# Nanobody design review: a gammaproteobacterial cytoplasmic protein

Target, a cytoplasmic protein from Gammaproteobacteria, or possibly one domain of it: MLNKLLNSFTSDFTMITMTGQSVTLSQVKMMFSQNIGTRAGLKIEIDECEVITSNEEEVVLRYREKQTQNGNSHCRWSVVIISFSDGHPRWRYLHETAISA

Starting nanobody: EVQLVESGGGLVQPGGSLRLSCAASGRISNLNIMGWYRQAPGKGRELVAGILSAGPVGGYADSVKGRFTISRDNAKNTLYLQMNSLRPEDTAVYYCAFNWLSFSAILYGDYDYWGQGTLVTVSS

This is the structural model for those sequences.
């Protein structure tokens, strides 16, 4: 499980959460171990996908994500950089913005 | 709840070609990453190629660049790997993989799906 997470991210991965926190890969490892299995029944829907820019090594995407659990829902925008520089698709950067209800 | 079924493996001579297919079914997001991995006898599983659902953006392992081509048909939810100029070292079980492009899915443990694999043997 942890090795799969490391293979999914570049070593310099960072993200900005919906609450404005800057998070590094080391902190993501801790979030993963603390949160796996904690959101039973979570339903994720993704739409509004747009390639903002791309080259041979990276792509920048924007998408909208709706999450629903136990009758409650919320939406967020995400901007993500996915790297292919070593041939493996890896998360390099994620920026989330909450969408007000 | 994504299911992946590979096909197209077999025995082929060096220099030959094969085309692998992977049919995906279940809850398929509009934004995902699919890829081909392979595992040779006695070795670890390694990436061959990956491709995004959003446009034909993907990457290849150095060992297959110029010989293999990954593609997908989003209408059929099917991933392909065209393998040309095959070598004995390409002998492996080839696995299809699917990953939702959602950090929440990864964080909460619902992010990777794998097929059962299809055997490719390259020998004279």
């Amino acid at each position: 499980m942890l090795n799969k997470l490391l293979n999914s991210f570049t070593s310099d991965f960072t993200m900005i959460t919906m609450t404005g926190q800057s998070v590094t890969l080391s902190q993501v490892k801790m979030m993963f171990s603390q949160n796996i299995g904690t959101r039973a029944g979570l339903k994720i829907e993704i739409d509004e996908c747009e390639v903002i820019t791309s080259n041979e090594e990276e792509v920048v995407l924007r998408y909208r994500e709706k999450q629903t659990q136990n009758g409650n829902s919320h939406c967020r925008w995400s901007v993500v950089i996915i790297s292919f520089s070593d041939g493996h698709p890896r998360w390099r950067y994620l920026h989330e913005t909450a969408i007000s209800a | 709840e994504v299911q992946l079924v590979e096909s197209g493996g077999g025995l082929v001579q060096p220099g030959g070609s094969l085309r692998l297919s992977c049919a995906a079914s279940g809850r398929i997001s509009n934004l995902n990453i699919m890829g081909w991995y392979r595992q040779a006898p006695g070795k670890g599983r390694e990436l061959v190629a990956g491709i995004l659902s959003a446009g034909p953006v993907g990457g290849y392992a150095d060992s297959v660049k110029g010989r293999f081509t990954i593609s997908r048909d989003n209408a059929k939810n099917t991933l392909y790997l065209q393998m040309n100029s095959l070598r004995p070292e390409d002998t492996a079980v080839y696995y299809c993989a699917f990953n939702w492009l959602s950090f929440s899915a990864i964080l909460y443990g619902d992010y990777d799906y794998w097929g059962q694999g299809t055997l490719v043997t390259v020998s004279s």

The site combines a largely hydrophobic surface, including target F9, F32, I44, I82, F84 and W91, with polar groups such as N35, R39 and E65. The binder reaches it mainly through CDR3. Residues are numbered sequentially along each chain, not by an antibody scheme. All structures and binding effects described here are computed, and none has been measured.

## 1. V57→H and Y108→F

Binder V57, in CDR2, rests against target V59 and F84. Y108, in CDR3, lies along target N35, R39 and L42 and hydrogen-bonds to R39 and the G37 backbone. Computed binding holds about steady, so the starting sequence remains the working design. H57 meets target S54 and F84, while F108 keeps the packing without the hydrogen bonds. Either both replacements matter little or their effects cancel.

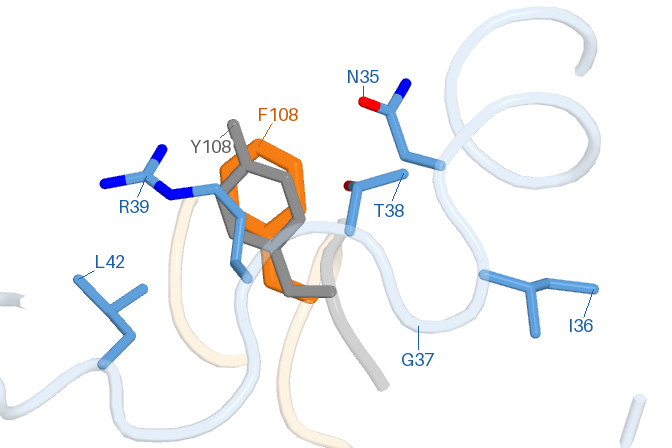
Y108→F beside target N35, G37, R39 and L42, with the old side chain gray, the new one orange and the target blue. These views use one predicted model apiece and draw its polar contacts as dashes; the text counts only contacts that most of the models share.

## 2. S102→T

In CDR3, S102 hydrogen-bonds to target E65. Predicted affinity decreases with threonine. T102 touches target I46 and Y63 but loses that bond, suggesting that the added methyl keeps the hydroxyl from lining up with the carboxylate.

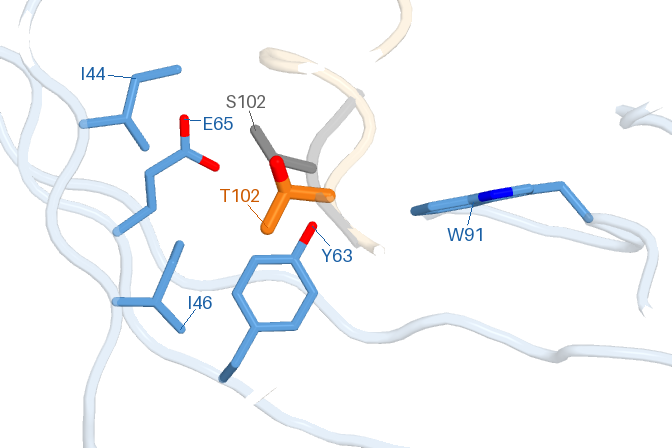
S102→T near target I46, Y63 and E65.

## 3. L101→R and S102→F

L101 sits on target I82 and W91, next to serine's bond with E65. Computed binding goes down sharply, and neither new residue can be placed reliably. A charge on a hydrophobic patch and a bulky ring at a small polar position are both plausible causes.

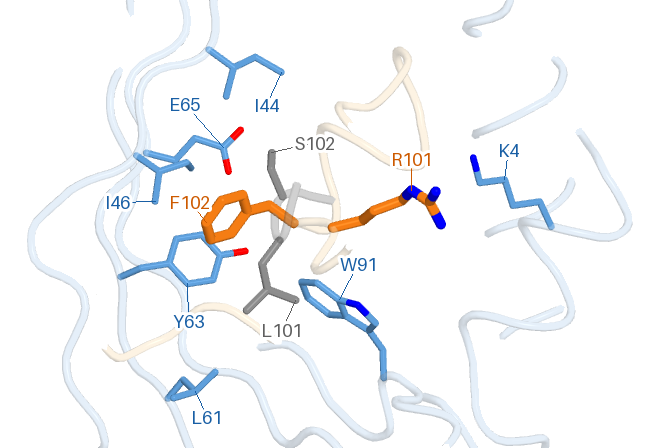
L101→R and S102→F with target L61, Y63, E65 and W91.

## 4. G59→Y and S102→K

Binder G59, in CDR2, only grazes target F84 and G87, while S102 bonds to E65. This variant's predicted affinity decreases. Y59 reaches target F84 and P89, but binder V57 loses its packing. K102 lies against target I44 and I46 without pairing with E65, so opposite charge alone does not appear to replace serine's bond.

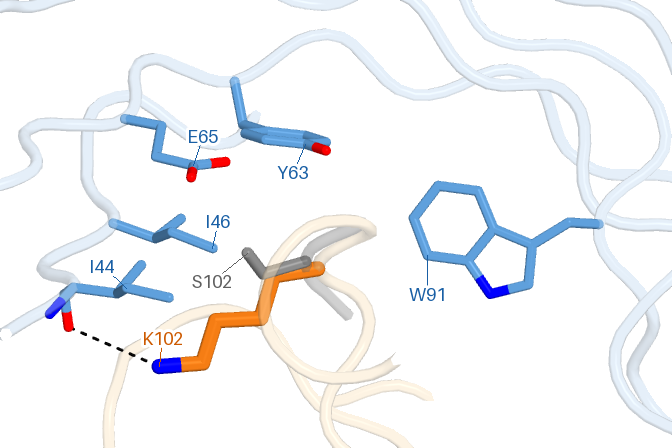
S102→K near target I44, I46 and E65.

## 5. W100→L and S102→T

W100, in CDR3, contacts target I44, and S102 bonds to E65. Computed binding goes down. L100 only brushes target I44 and I46, and T102 touches E65 without a hydrogen bond. Threonine is already unfavorable alone, so this says little about leucine.

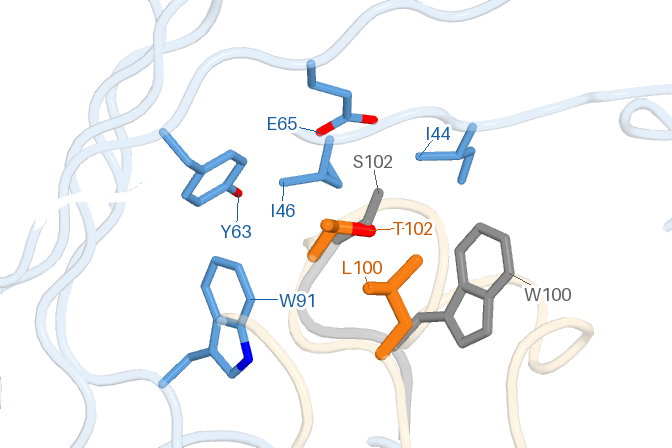
W100→L and S102→T near target I44, I46 and E65.

## 6. L101→F and Y111→V

L101 covers target I82 and W91, and Y111, later in CDR3, touches target M1 and F32. Predicted affinity decreases for the pair. F101 extends to target L61 and V80, but V111 has no stable contact. Binder D62 also approaches the like-charged target D86. These costs may outweigh the wider packing and a new salt bridge from binder D112 to target K4.

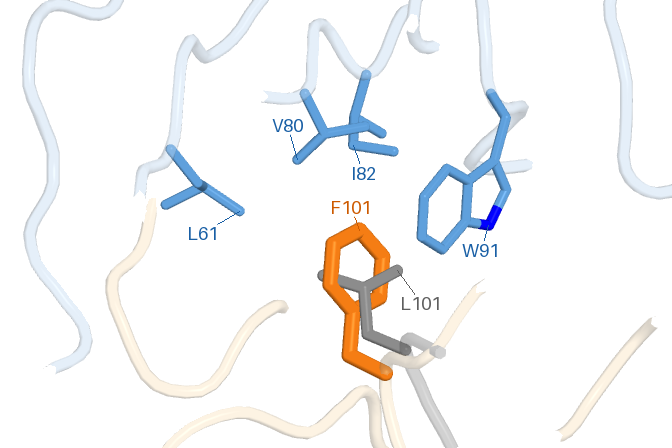
L101→F among target L61, V80, I82 and W91.

## 7. F103→V and A105→V

F103, in CDR3, fills a pocket lined by target F9, M15, V28, M31, W91 and L94, while A105 skims target I44. Together the valines make computed binding go down. V105 packs against I44, but V103 no longer reaches M15, V28 or M31, and binder L107 loses target M31 and N35. An underfilled pocket is a likely cause, though neither replacement is tested alone.

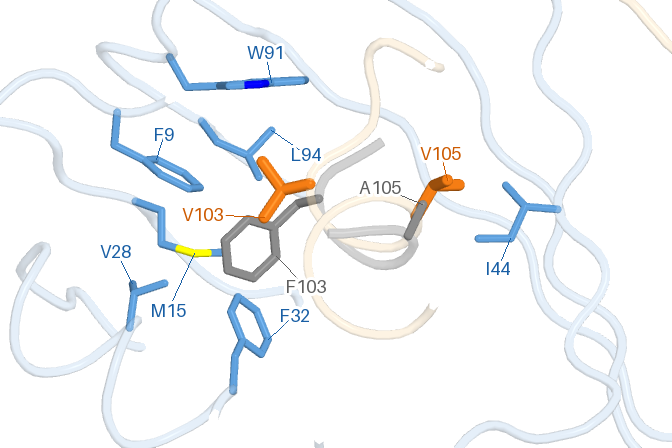
F103→V and A105→V with target F9, M15, V28, I44, W91 and L94.

## 8. V57→N and Y108→F

Binder V57 lies on target V59 and F84, and Y108 bonds to target R39 and G37. Predicted affinity increases, and this variant becomes the working design. N57 keeps F84 and hydrogen-bonds to the target's N55 backbone. F108 retains its packing and the G37 backbone bond. Variant 1 differs only in having histidine at 57, which suggests that asparagine's amide fits this polar edge better.

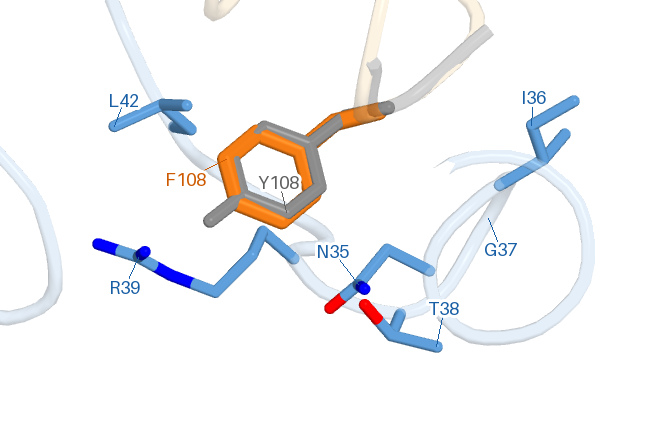
Y108→F beside target N35, G37, R39 and L42.

## 9. L107→Y

L107, in CDR3, leans on the target helix at M31, F32 and N35. With tyrosine, computed binding goes down. Y107 adds hydrogen bonds to N35 and the M31 backbone, but binder F103 loses target M31 and binder L31 loses target L61. The larger ring may disturb neighboring packing more than its bonds repay.

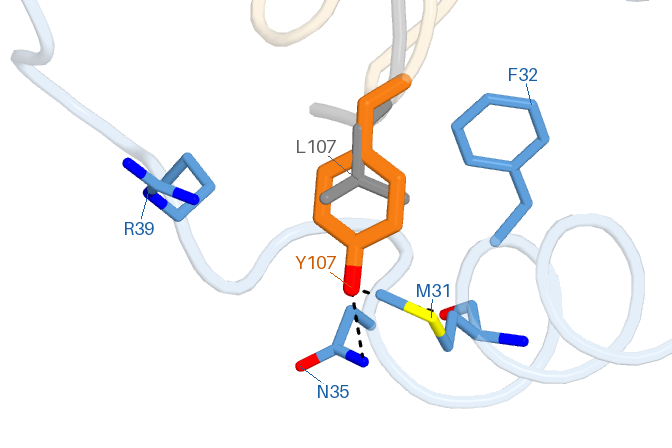
L107→Y against target M31, F32 and N35.

## 10. S29→V and L31→I

In CDR1, S29 grazes target I46, and L31 contacts target C49, L61 and Y63. Predicted affinity decreases. V29 stays peripheral, while I31 keeps leucine's partners and adds I46, so the contacts offer no clear explanation.

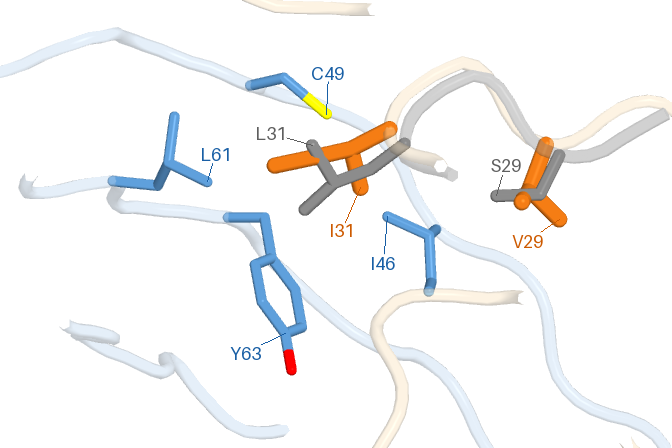
S29→V and L31→I near target I46, C49, L61 and Y63.

## 11. S104→A and F108→Y

S104, in CDR3, hydrogen-bonds to target Q67 and R76, and F108 lies along target N35, R39 and L42. Computed binding goes up, and both replacements enter the working design. A104 makes only light contact, and Y108 keeps the same partners. Elsewhere, binder L52 gains target I82 and binder D112 gains target K4. Serine's bonds are dispensable in this model, perhaps because they barely repay the cost of shedding water, but neither replacement can be credited separately.

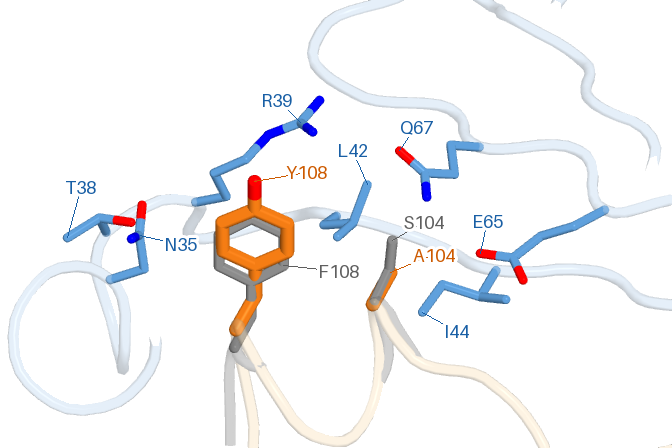
S104→A and F108→Y with target N35, R39, L42, E65 and Q67.

## 12. I33→P and G58→T

I33, in CDR1, rests on target P89, and G58, in CDR2, skims target F84. Predicted affinity decreases steeply. P33 holds no stable contact, T58 adds little, and binder N30 loses its bond to the target's I46 backbone. Both replacements restrict the backbone and could distort their loops.

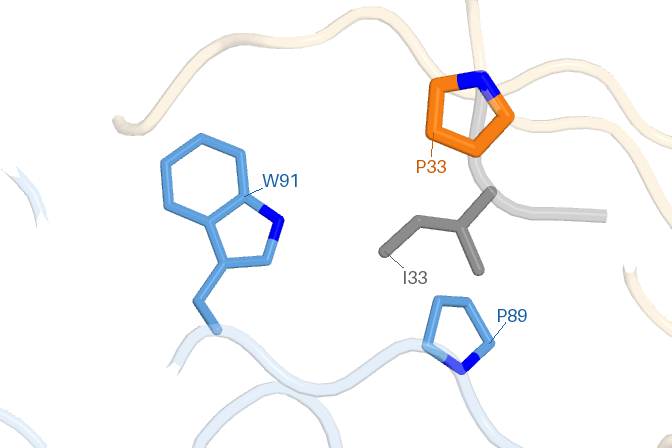
I33→P near target P89 and W91.

## 13. L101→M and S102→T

L101 packs against target I82 and W91, and its backbone bonds to target Y63. S102 bonds to E65. Computed binding goes down by a wide margin. M101 keeps the packing, but both hydrogen bonds disappear, which probably loosens this stretch of CDR3. Methionine's share is uncertain.

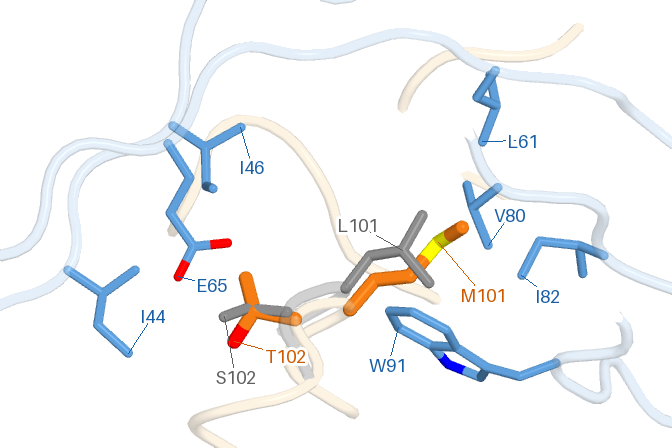
L101→M and S102→T with target I44, I46, E65, I82 and W91.

## 14. L31→F and G50→Q

Binder L31 sits among target I46, C49 and Y63, while G50, in CDR2, grazes target F84 and P89. There is a large decrease in predicted affinity. F31 shifts toward target E50 and L61, leaving I46 and Y63, and Q50 meets P89. Binder L52 and L101 also lose packing, so the extra bulk may push the loops out of position.

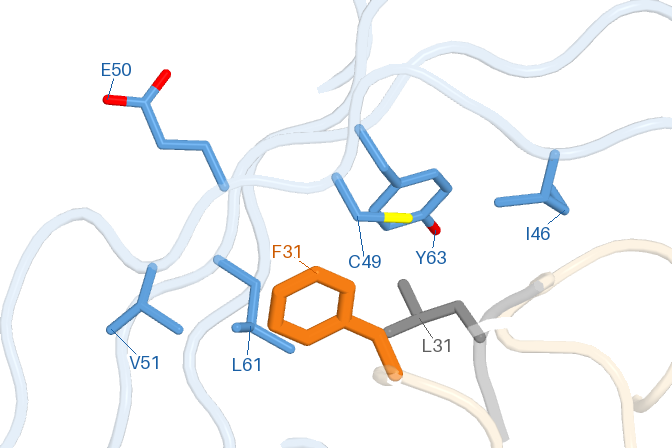
L31→F among target I46, C49, E50, L61 and Y63.

## 15. I33→L

Binder I33 contacts target P89. With its isomer, computed binding goes down sharply. L33 still touches P89, and binder D110 gains a salt bridge to target R39. However, binder L52 loses target I82, and L101 loses its bond to target Y63. Isoleucine's shape may brace the neighboring loops.

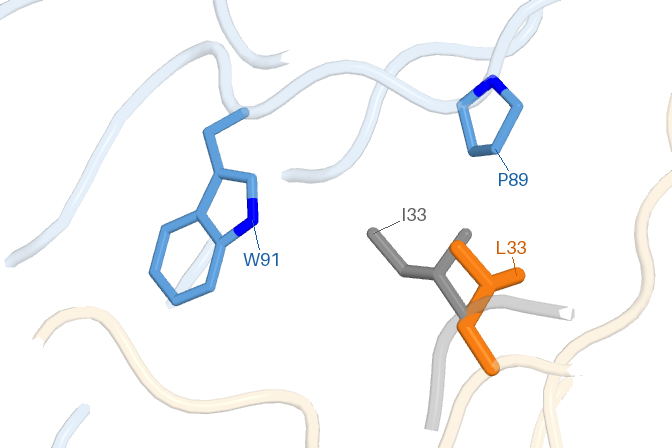
I33→L near target P89 and W91.

## 16. G58→L and A105→I

Binder G58 and A105 make only glancing contact with target F84 and I44, respectively. Predicted affinity decreases greatly. L58 remains marginal. I105 packs on I44, but binder W100 loses that partner, and L52 loses target I82 and F84. Crowding at either position could be responsible.

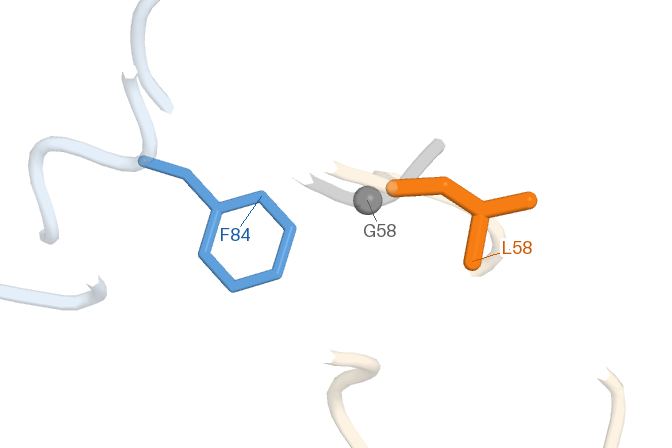
G58→L beside target F84.

## 17. W100→L

Binder W100 lies against target I44. Computed binding goes up, and leucine joins the working design. L100 contacts both I44 and I46, and binder Y111 gains a bond to the I44 backbone, although N30 loses its bond to I46. The smaller side chain probably fits these isoleucines better. In variant 5, threonine or the different background may have hidden this benefit.

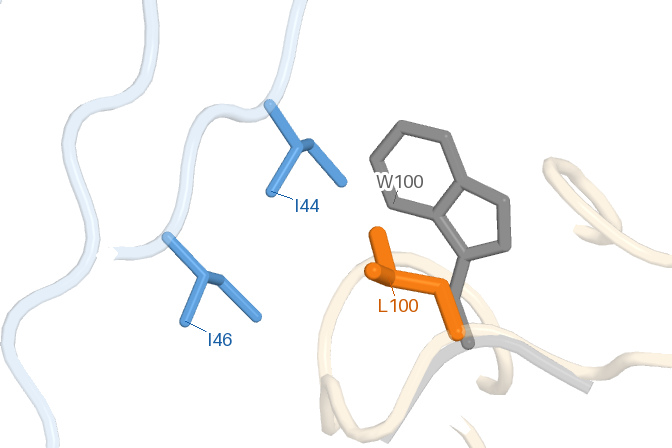
W100→L against target I44 and I46.

## The resulting design

The best design overall is variant 17: EVQLVESGGGLVQPGGSLRLSCAASGRISNLNIMGWYRQAPGKGRELVAGILSAGPNGGYADSVKGRFTISRDNAKNTLYLQMNSLRPEDTAVYYCAFNLLSFAAILYGDYDYWGQGTLVTVSS

It differs from the start by V57→N, W100→L and S104→A, with tyrosine restored at 108. Its predicted affinity is far higher, and its interface is modelled with confidence.

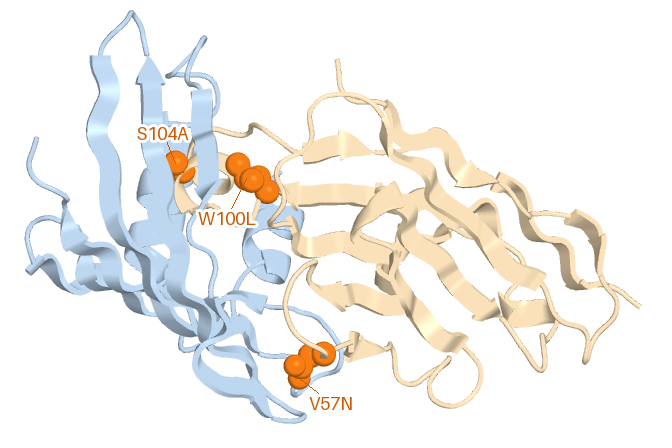
The whole final complex, with the target pale blue, the binder pale orange and side chains that differ from the start as orange spheres.

## What this target wants

The predictions favor a closely fitted hydrophobic CDR3. Binder L100 covers target I44 and I46, L101 covers I82 and W91, F103 fills the pocket around F9 and L94, and I106 and L107 lie against F9 and the helix at F32. Outside CDR3, L31 meets target Y63, L52 meets F84, and position 33 favors isoleucine over leucine beside P89.

The favored polar contacts are small and well placed: binder S102 to target E65, and binder N57 to the backbone of target N55 and E56. Alanine suffices at 104. An aromatic ring suits 108, with no clear need for its hydroxyl.

The predictions argue against replacing S102 or putting tyrosine at 107. On weaker evidence from paired replacements, they also discourage shrinking F103 or Y111, putting a charge at 101, and enlarging L31, A105 or the CDR2 glycines. Added contacts often accompany weaker computed binding when established ones are lost.